Biochemist: The target is the bacterial phosphocarrier protein HPr: MLERKITIQNKLGIHARPASLLAKEAIKFKSQCFVIKKGNKFNCKSIMSILSMGGKQGEEVSLEILGEDEREAFESLIALFESNFGE

The starting binder is an antibody Fv: VH: EVQLVESGAEVKKPGSSVKVSCKASGDTSRFKAVSWVRQAPGQGLEWMGGIIPIVGTANYAQKFQGRVTITADESTSTAYMELSSLRSEDTAVYYCARVGLLVIKGNKVRYALDVWGQGTTVTVSS VL: QSALTQPASVSGSLGQSVTISCTGSSSYFGDDNSLSWYQQHPGKAPNLMIYDTNRASGVSNRFSGSKSGNTASLTISGLQAEDEADYYCSSVKNFTNAVFGGGTKLTVL

Where do they meet?

Structural biologist: Mainly along the target's helix from Arg71 to Ser83 and its N-terminal strand. All structures and binding effects here are computed predictions, not experimental measurements. Binder residues carry H: or L: for the heavy or light chain, numbered sequentially along each; target residues have no prefix.

H:Arg30 forms a salt bridge with Glu75, while CDR-H2 covers Ala79, Leu80 and Ser83. In CDR-H3, H:Leu101 and H:Val109 rest on Phe74, and H:Tyr111 hydrogen-bonds to Arg4 and Glu82. L:Phe95 lies against Ile78, Ala79 and Glu82.

Biochemist: What happens with H:T57S and H:V103T together?

Structural biologist: This variant is expected to be a stronger binder and becomes the best design so far. H:Ser57 still touches Ser83 but lacks threonine's hydrogen bond to its backbone. H:Thr103 trades valine's contact with Leu2 for a hydrogen bond to Arg71, and H:Leu101 gains contact with Ile78 and a backbone hydrogen bond to Glu75. A hydroxyl may suit the polar surroundings of Arg71, though neither edit can be credited alone.

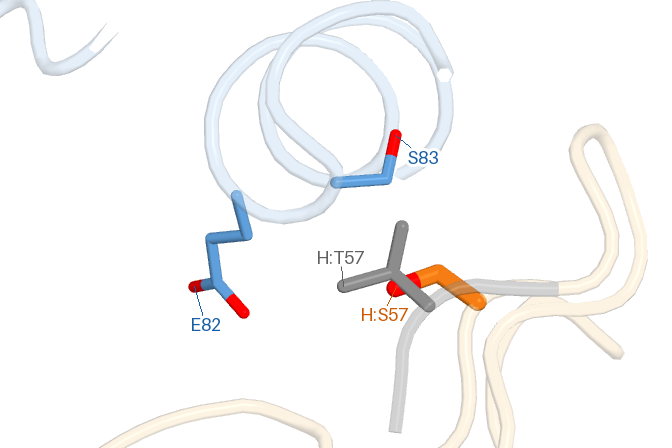
H:T57S beside Glu82 and Ser83, with the old side chain gray, the new one orange and target residues blue. In every panel, a dashed line is a polar contact in that particular model; a bond that most other predictions lack is treated as absent in the text.

Biochemist: With those carried forward, what about H:Y111Q?

Structural biologist: It is expected to be a far weaker binder. H:Tyr111 lies against Arg4 and Glu82, hydrogen-bonding to the latter; with glutamine, no reliable binding arrangement emerges. Glutamine can donate hydrogen bonds too, but probably lacks the necessary reach and flat surface.

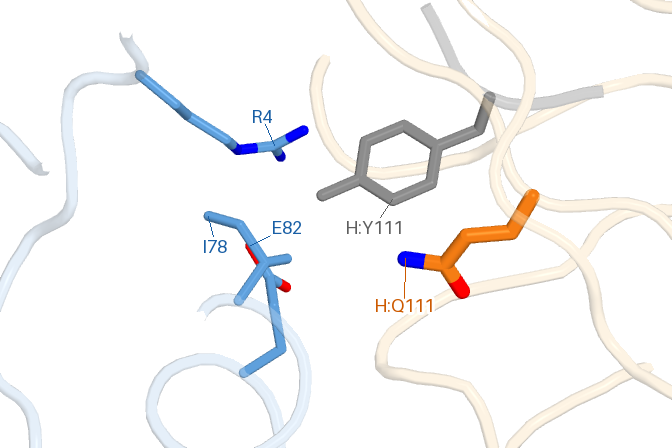
H:Y111Q with target residues Arg4, Ile78 and Glu82.

Biochemist: And H:R30F with H:V109I?

Structural biologist: A weaker binder is expected. H:Arg30 touches Arg71, Glu72 and its salt-bridge partner Glu75, whereas phenylalanine finds no lasting contact. H:Ile109 keeps Phe74 and adds Arg4. The lost charge pair is a plausible cause, but the edits aren't separated.

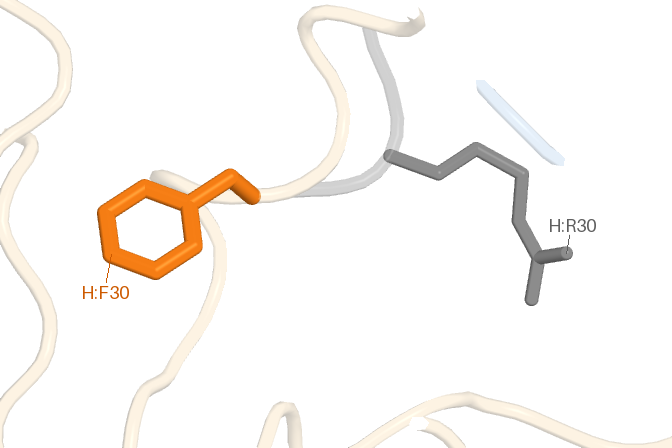
H:R30F, with the old binder laid onto the new pose and no target residue near enough to draw.

Biochemist: What does H:R30L do alone?

Structural biologist: That variant is expected to be a much weaker binder. Leucine retains only the Glu72 contact, and H:Arg98 now sits near the similarly charged Arg71. A hydrocarbon side chain seems a poor replacement for arginine beside two glutamates.

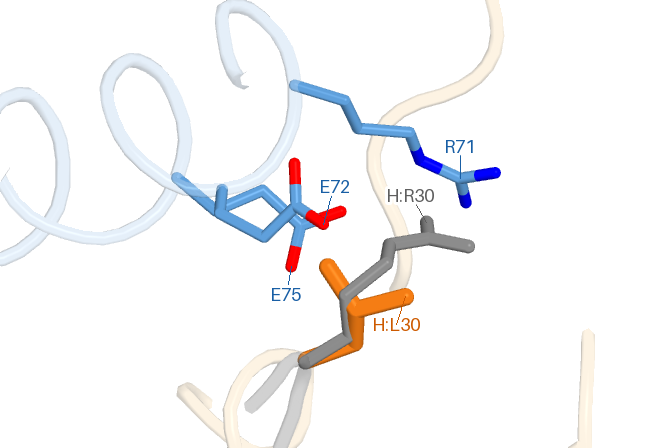
H:R30L with the target's Arg71, Glu72 and Glu75.

Biochemist: How about H:R30G plus L:F95I?

Structural biologist: The expectation is a far weaker binder. Glycine only grazes Glu75 and cannot form the salt bridge. L:Ile95 keeps Ala79 and Glu82 but loses phenylalanine's Ile78 contact and backbone hydrogen bond to Glu82. Losses toward both ends of the helix may add up.

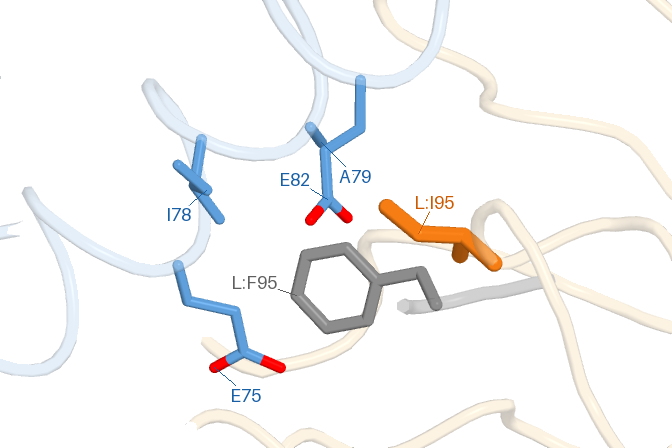
L:F95I with the target's Glu75, Ile78, Ala79 and Glu82.

Biochemist: What comes of H:K32Y and H:Y111D?

Structural biologist: Together they are expected to give a far weaker binder. H:Lys32 touches Glu75 and hydrogen-bonds to Ser76, and H:Tyr111 spans Arg4 and Glu82, but the edited antibody cannot be placed with confidence. Removing a positive charge and adding a negative one probably suits this acidic helix badly.

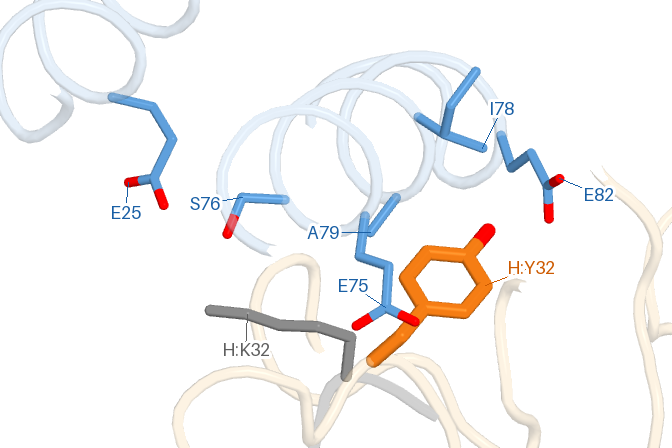
H:K32Y laid onto the earlier design's pose, near the target's Glu25, Glu75, Ser76 and Ala79.

Biochemist: And H:I52L with H:Y111L?

Structural biologist: This one is expected to be a weaker binder. H:Leu52 keeps isoleucine's contact with Ala79 but loses Ser83, as does H:Ser57. H:Leu111 holds neither Arg4 nor Glu82 steadily, suggesting that hydrophobicity alone cannot reproduce tyrosine's contacts.

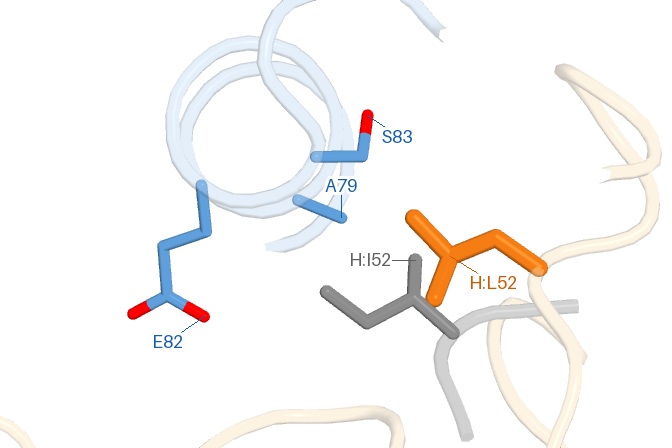
H:I52L with the target's Ala79, Glu82 and Ser83.

Biochemist: What about H:V109Y with H:Y111F?

Structural biologist: A much weaker binder is expected. H:Tyr109 touches Phe74 just as valine does, gaining no new partner. H:Phe111 loses the hydrogen bond to Glu82 and only brushes Arg4, Ile78 and Glu82. The hydroxyl of H:Tyr111 may anchor its ring, although the added bulk at H:109 could also matter.

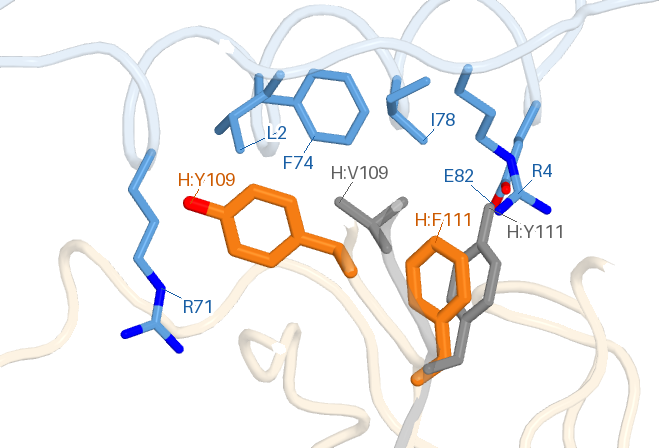
H:V109Y and H:Y111F with the target's Leu2, Arg4, Arg71, Phe74, Ile78 and Glu82.

Biochemist: How do H:R30S and L:F95S fare?

Structural biologist: The variant is expected to be a far weaker binder. It yields no trustworthy complex from which to read new contacts. Serine presumably replaces neither arginine's salt bridge to Glu75 nor phenylalanine's cover over Ile78, Ala79 and Glu82.

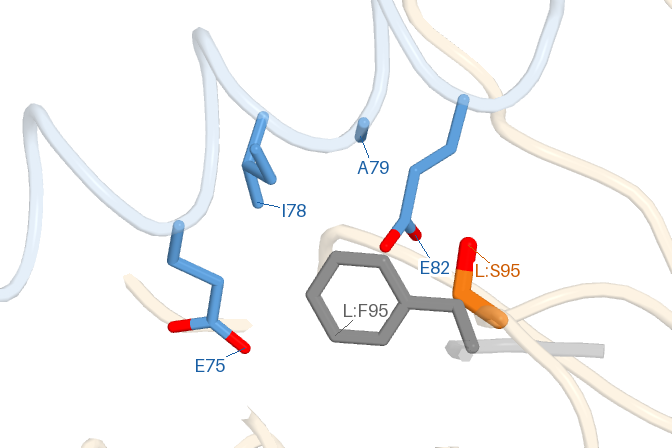
L:F95S with the target's Glu75, Ile78, Ala79 and Glu82.

Biochemist: And L:F95W by itself?

Structural biologist: It too is expected to be a far weaker binder. Tryptophan keeps Ala79 and Glu82 and reaches Glu75, but gives up Ile78 and the backbone hydrogen bond to Glu82. H:Leu101 also loses Ile78, and H:Tyr111 no longer rests on Glu82. The larger ring may displace its neighbors, at a cost that new contacts from H:Ile104 don't repay.

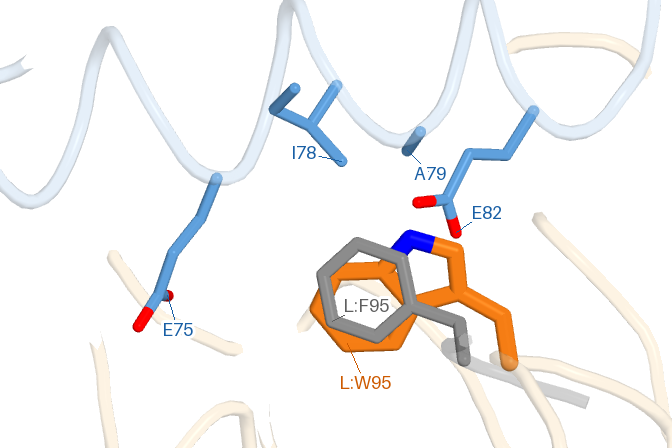
L:F95W with the target's Glu75, Ile78, Ala79 and Glu82.

Biochemist: What does H:S29G do?

Structural biologist: It is expected to make a weaker binder. Serine only skims Glu72, and glycine has no stable contact, yet neighboring H:Arg30 loses its Glu75 salt bridge and its packing against Arg71. Glycine's flexibility may loosen the loop that positions the arginine.

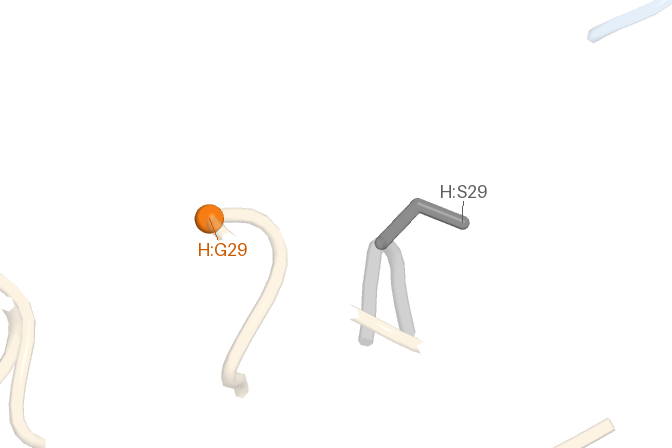
H:S29G, with the old binder laid onto the new pose and no target residue near enough to draw.

Biochemist: And H:R30S alone?

Structural biologist: Again, a weaker binder is expected. The salt bridge gives way to a glancing contact with Glu75, and H:Leu101 loses its Ile78 contact and backbone hydrogen bond to Glu75. The penalty is smaller than with leucine, perhaps because a small polar residue is easier to accommodate on a charged surface.

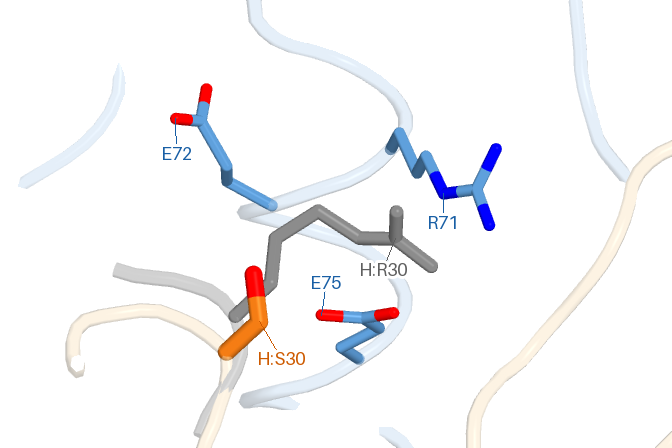
H:R30S with the target's Arg71, Glu72 and Glu75.

Biochemist: What about H:L101P with H:T103S?

Structural biologist: That pair is expected to produce a far weaker binder. H:Leu101 touches Phe74, Glu75 and Ile78 and makes backbone hydrogen bonds to Arg71 and Glu75, while H:Thr103 bonds to Arg71. The variant has no dependable placement. Proline lacks a backbone NH and restricts loop shape, making it a suspect, though serine may contribute.

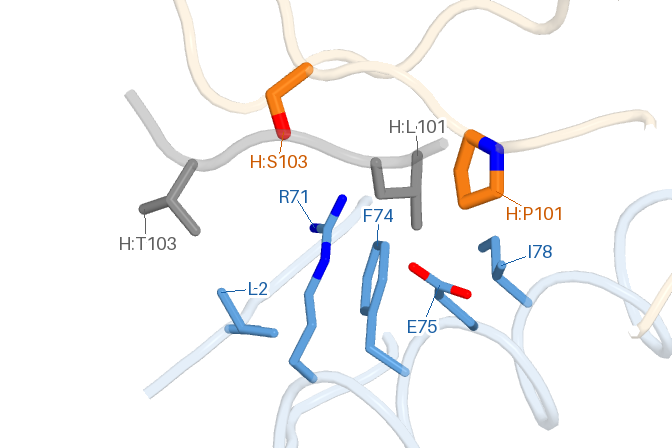
H:L101P and H:T103S with the target's Leu2, Arg71, Phe74, Glu75 and Ile78.

Biochemist: How about H:K32N and L:F95K?

Structural biologist: The result is expected to be a much weaker binder. Its position is too uncertain to assign contacts. Asparagine removes the positive charge beside Glu75 and Ser76, while lysine puts one where phenylalanine covers nonpolar Ile78 and Ala79; either could be costly.

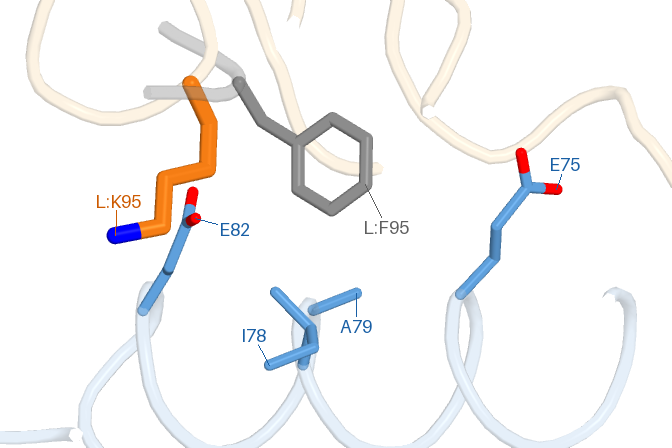
L:F95K laid onto the earlier design's pose, with the target's Glu75, Ile78, Ala79 and Glu82.

Biochemist: And H:I52F with H:L101V?

Structural biologist: A far weaker binder is expected here. H:Phe52 adds Leu80 to Ala79 and Ser83, but H:Val101 keeps only its packing against Glu75, losing Phe74, Ile78 and the backbone hydrogen bonds. The antibody shifts, and H:Arg30 stops resting on Arg71 and Glu75. More bulk in one loop and less reach in another may tilt the fit.

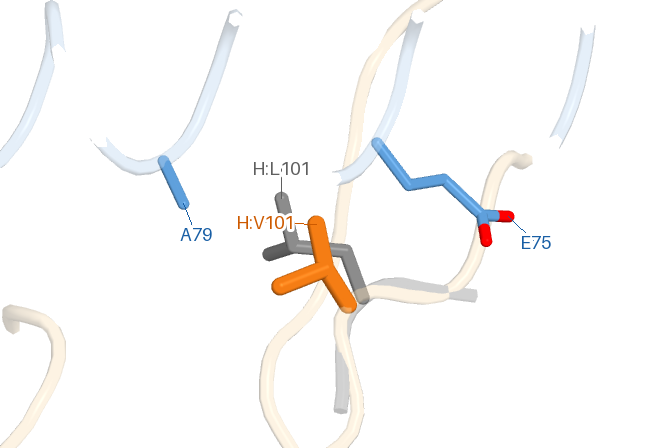
H:L101V near the target's Glu75 and Ala79, with the old binder laid onto the new pose.

Biochemist: What happens with H:V109D and L:F95N?

Structural biologist: This variant is expected to be a far weaker binder. No convincing complex is predicted. Valine covers Phe74 and phenylalanine covers Ile78 and Ala79, so their polar replacements would probably have to shed water without finding partners.

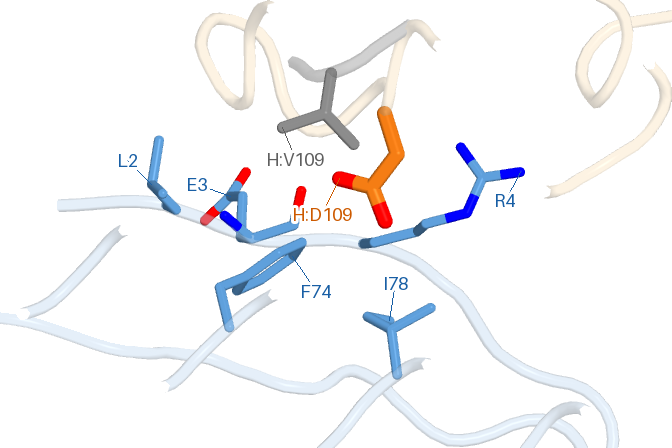
H:V109D laid onto the earlier design's pose, with the target's Leu2, Glu3, Arg4, Phe74 and Ile78.

Biochemist: And H:I54H with H:N107Y?

Structural biologist: It is expected to be a stronger binder, so both edits join the best design so far. H:Ile54 touches Glu25 and Leu80, whereas histidine just grazes Glu25. H:Tyr107 keeps asparagine's Met1 contact, lies against Glu3 and hydrogen-bonds with it backbone to backbone. H:Val109 gains Leu2 and backbone hydrogen bonds with Glu3 and Arg4. Closer pairing with the target's strand may outweigh losses along the helix, including H:Lys32's bond to Ser76, but neither edit is isolated.

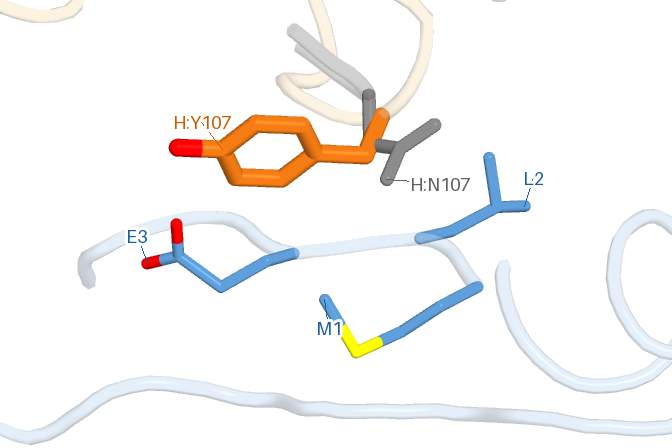
H:N107Y with the target's Met1, Leu2 and Glu3.

Biochemist: On that background, what does L:F95L do?

Structural biologist: A stronger binder is expected, and the edit is kept. Leucine loses phenylalanine's Ile78 contact but preserves the packing and backbone hydrogen bond with Glu82. H:Ile52 now reaches Glu82, and H:Tyr111 hydrogen-bonds to Arg4. This smaller hydrophobic side chain may let its neighbors settle closer. Isoleucine, in an earlier background and paired with H:R30G, loses that backbone bond, so shape may matter too.

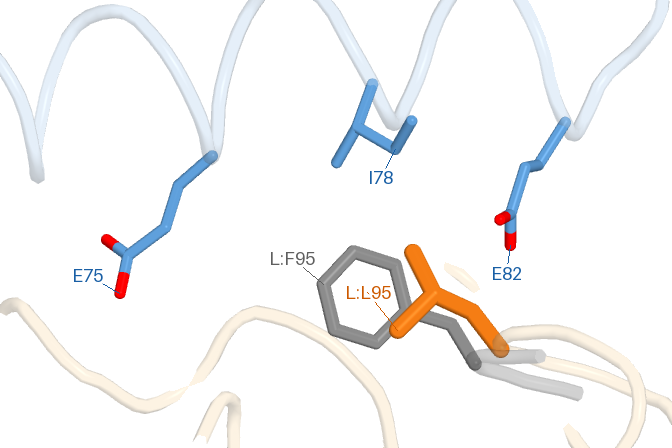
L:F95L with the target's Glu75, Ile78 and Glu82.

Biochemist: Which design is best overall?

Structural biologist: The one carrying H:I54H, H:T57S, H:V103T, H:N107Y and L:F95L. It is expected to be a far stronger binder than the start, and its interface is predicted with confidence. Its sequence is: VH: EVQLVESGAEVKKPGSSVKVSCKASGDTSRFKAVSWVRQAPGQGLEWMGGIIPHVGSANYAQKFQGRVTITADESTSTAYMELSSLRSEDTAVYYCARVGLLTIKGYKVRYALDVWGQGTTVTVSS VL: QSALTQPASVSGSLGQSVTISCTGSSSYFGDDNSLSWYQQHPGKAPNLMIYDTNRASGVSNRFSGSKSGNTASLTISGLQAEDEADYYCSSVKNLTNAVFGGGTKLTVL

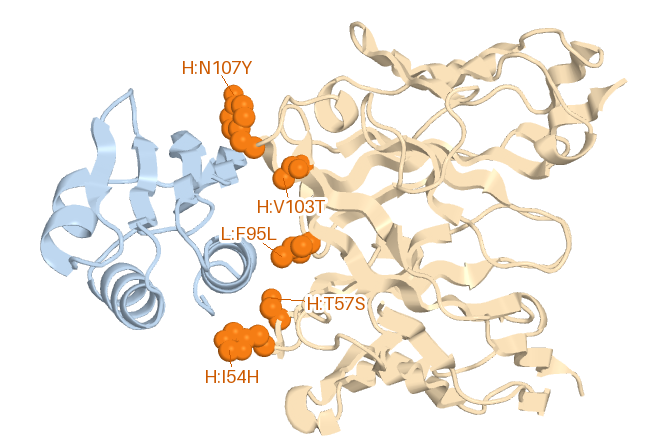
The whole final complex, with the target pale blue, the binder pale orange and side chains that differ from the start as orange spheres.

Biochemist: What does this target want from a binder?

Structural biologist: Along the helix, the predictions favor arginine at H:30 to pair with Glu75, serine rather than glycine beside it, and tyrosine at H:111 to link Arg4 and Glu82. At L:95 they favor a medium-sized hydrophobic residue, leucine over phenylalanine, with the backbone bond to Glu82 intact.

Less certainly, because the evidence comes from paired edits, they favor H:Leu101 and H:Val109 over Phe74, H:Ile52 against Ala79, H:Lys32 near Glu75, and H:Tyr107 along the N-terminal strand. They argue against removing the charge at H:30, replacing H:Tyr111 or enlarging L:95 to tryptophan, and probably against proline at H:101 or strongly polar side chains at H:109 and L:95.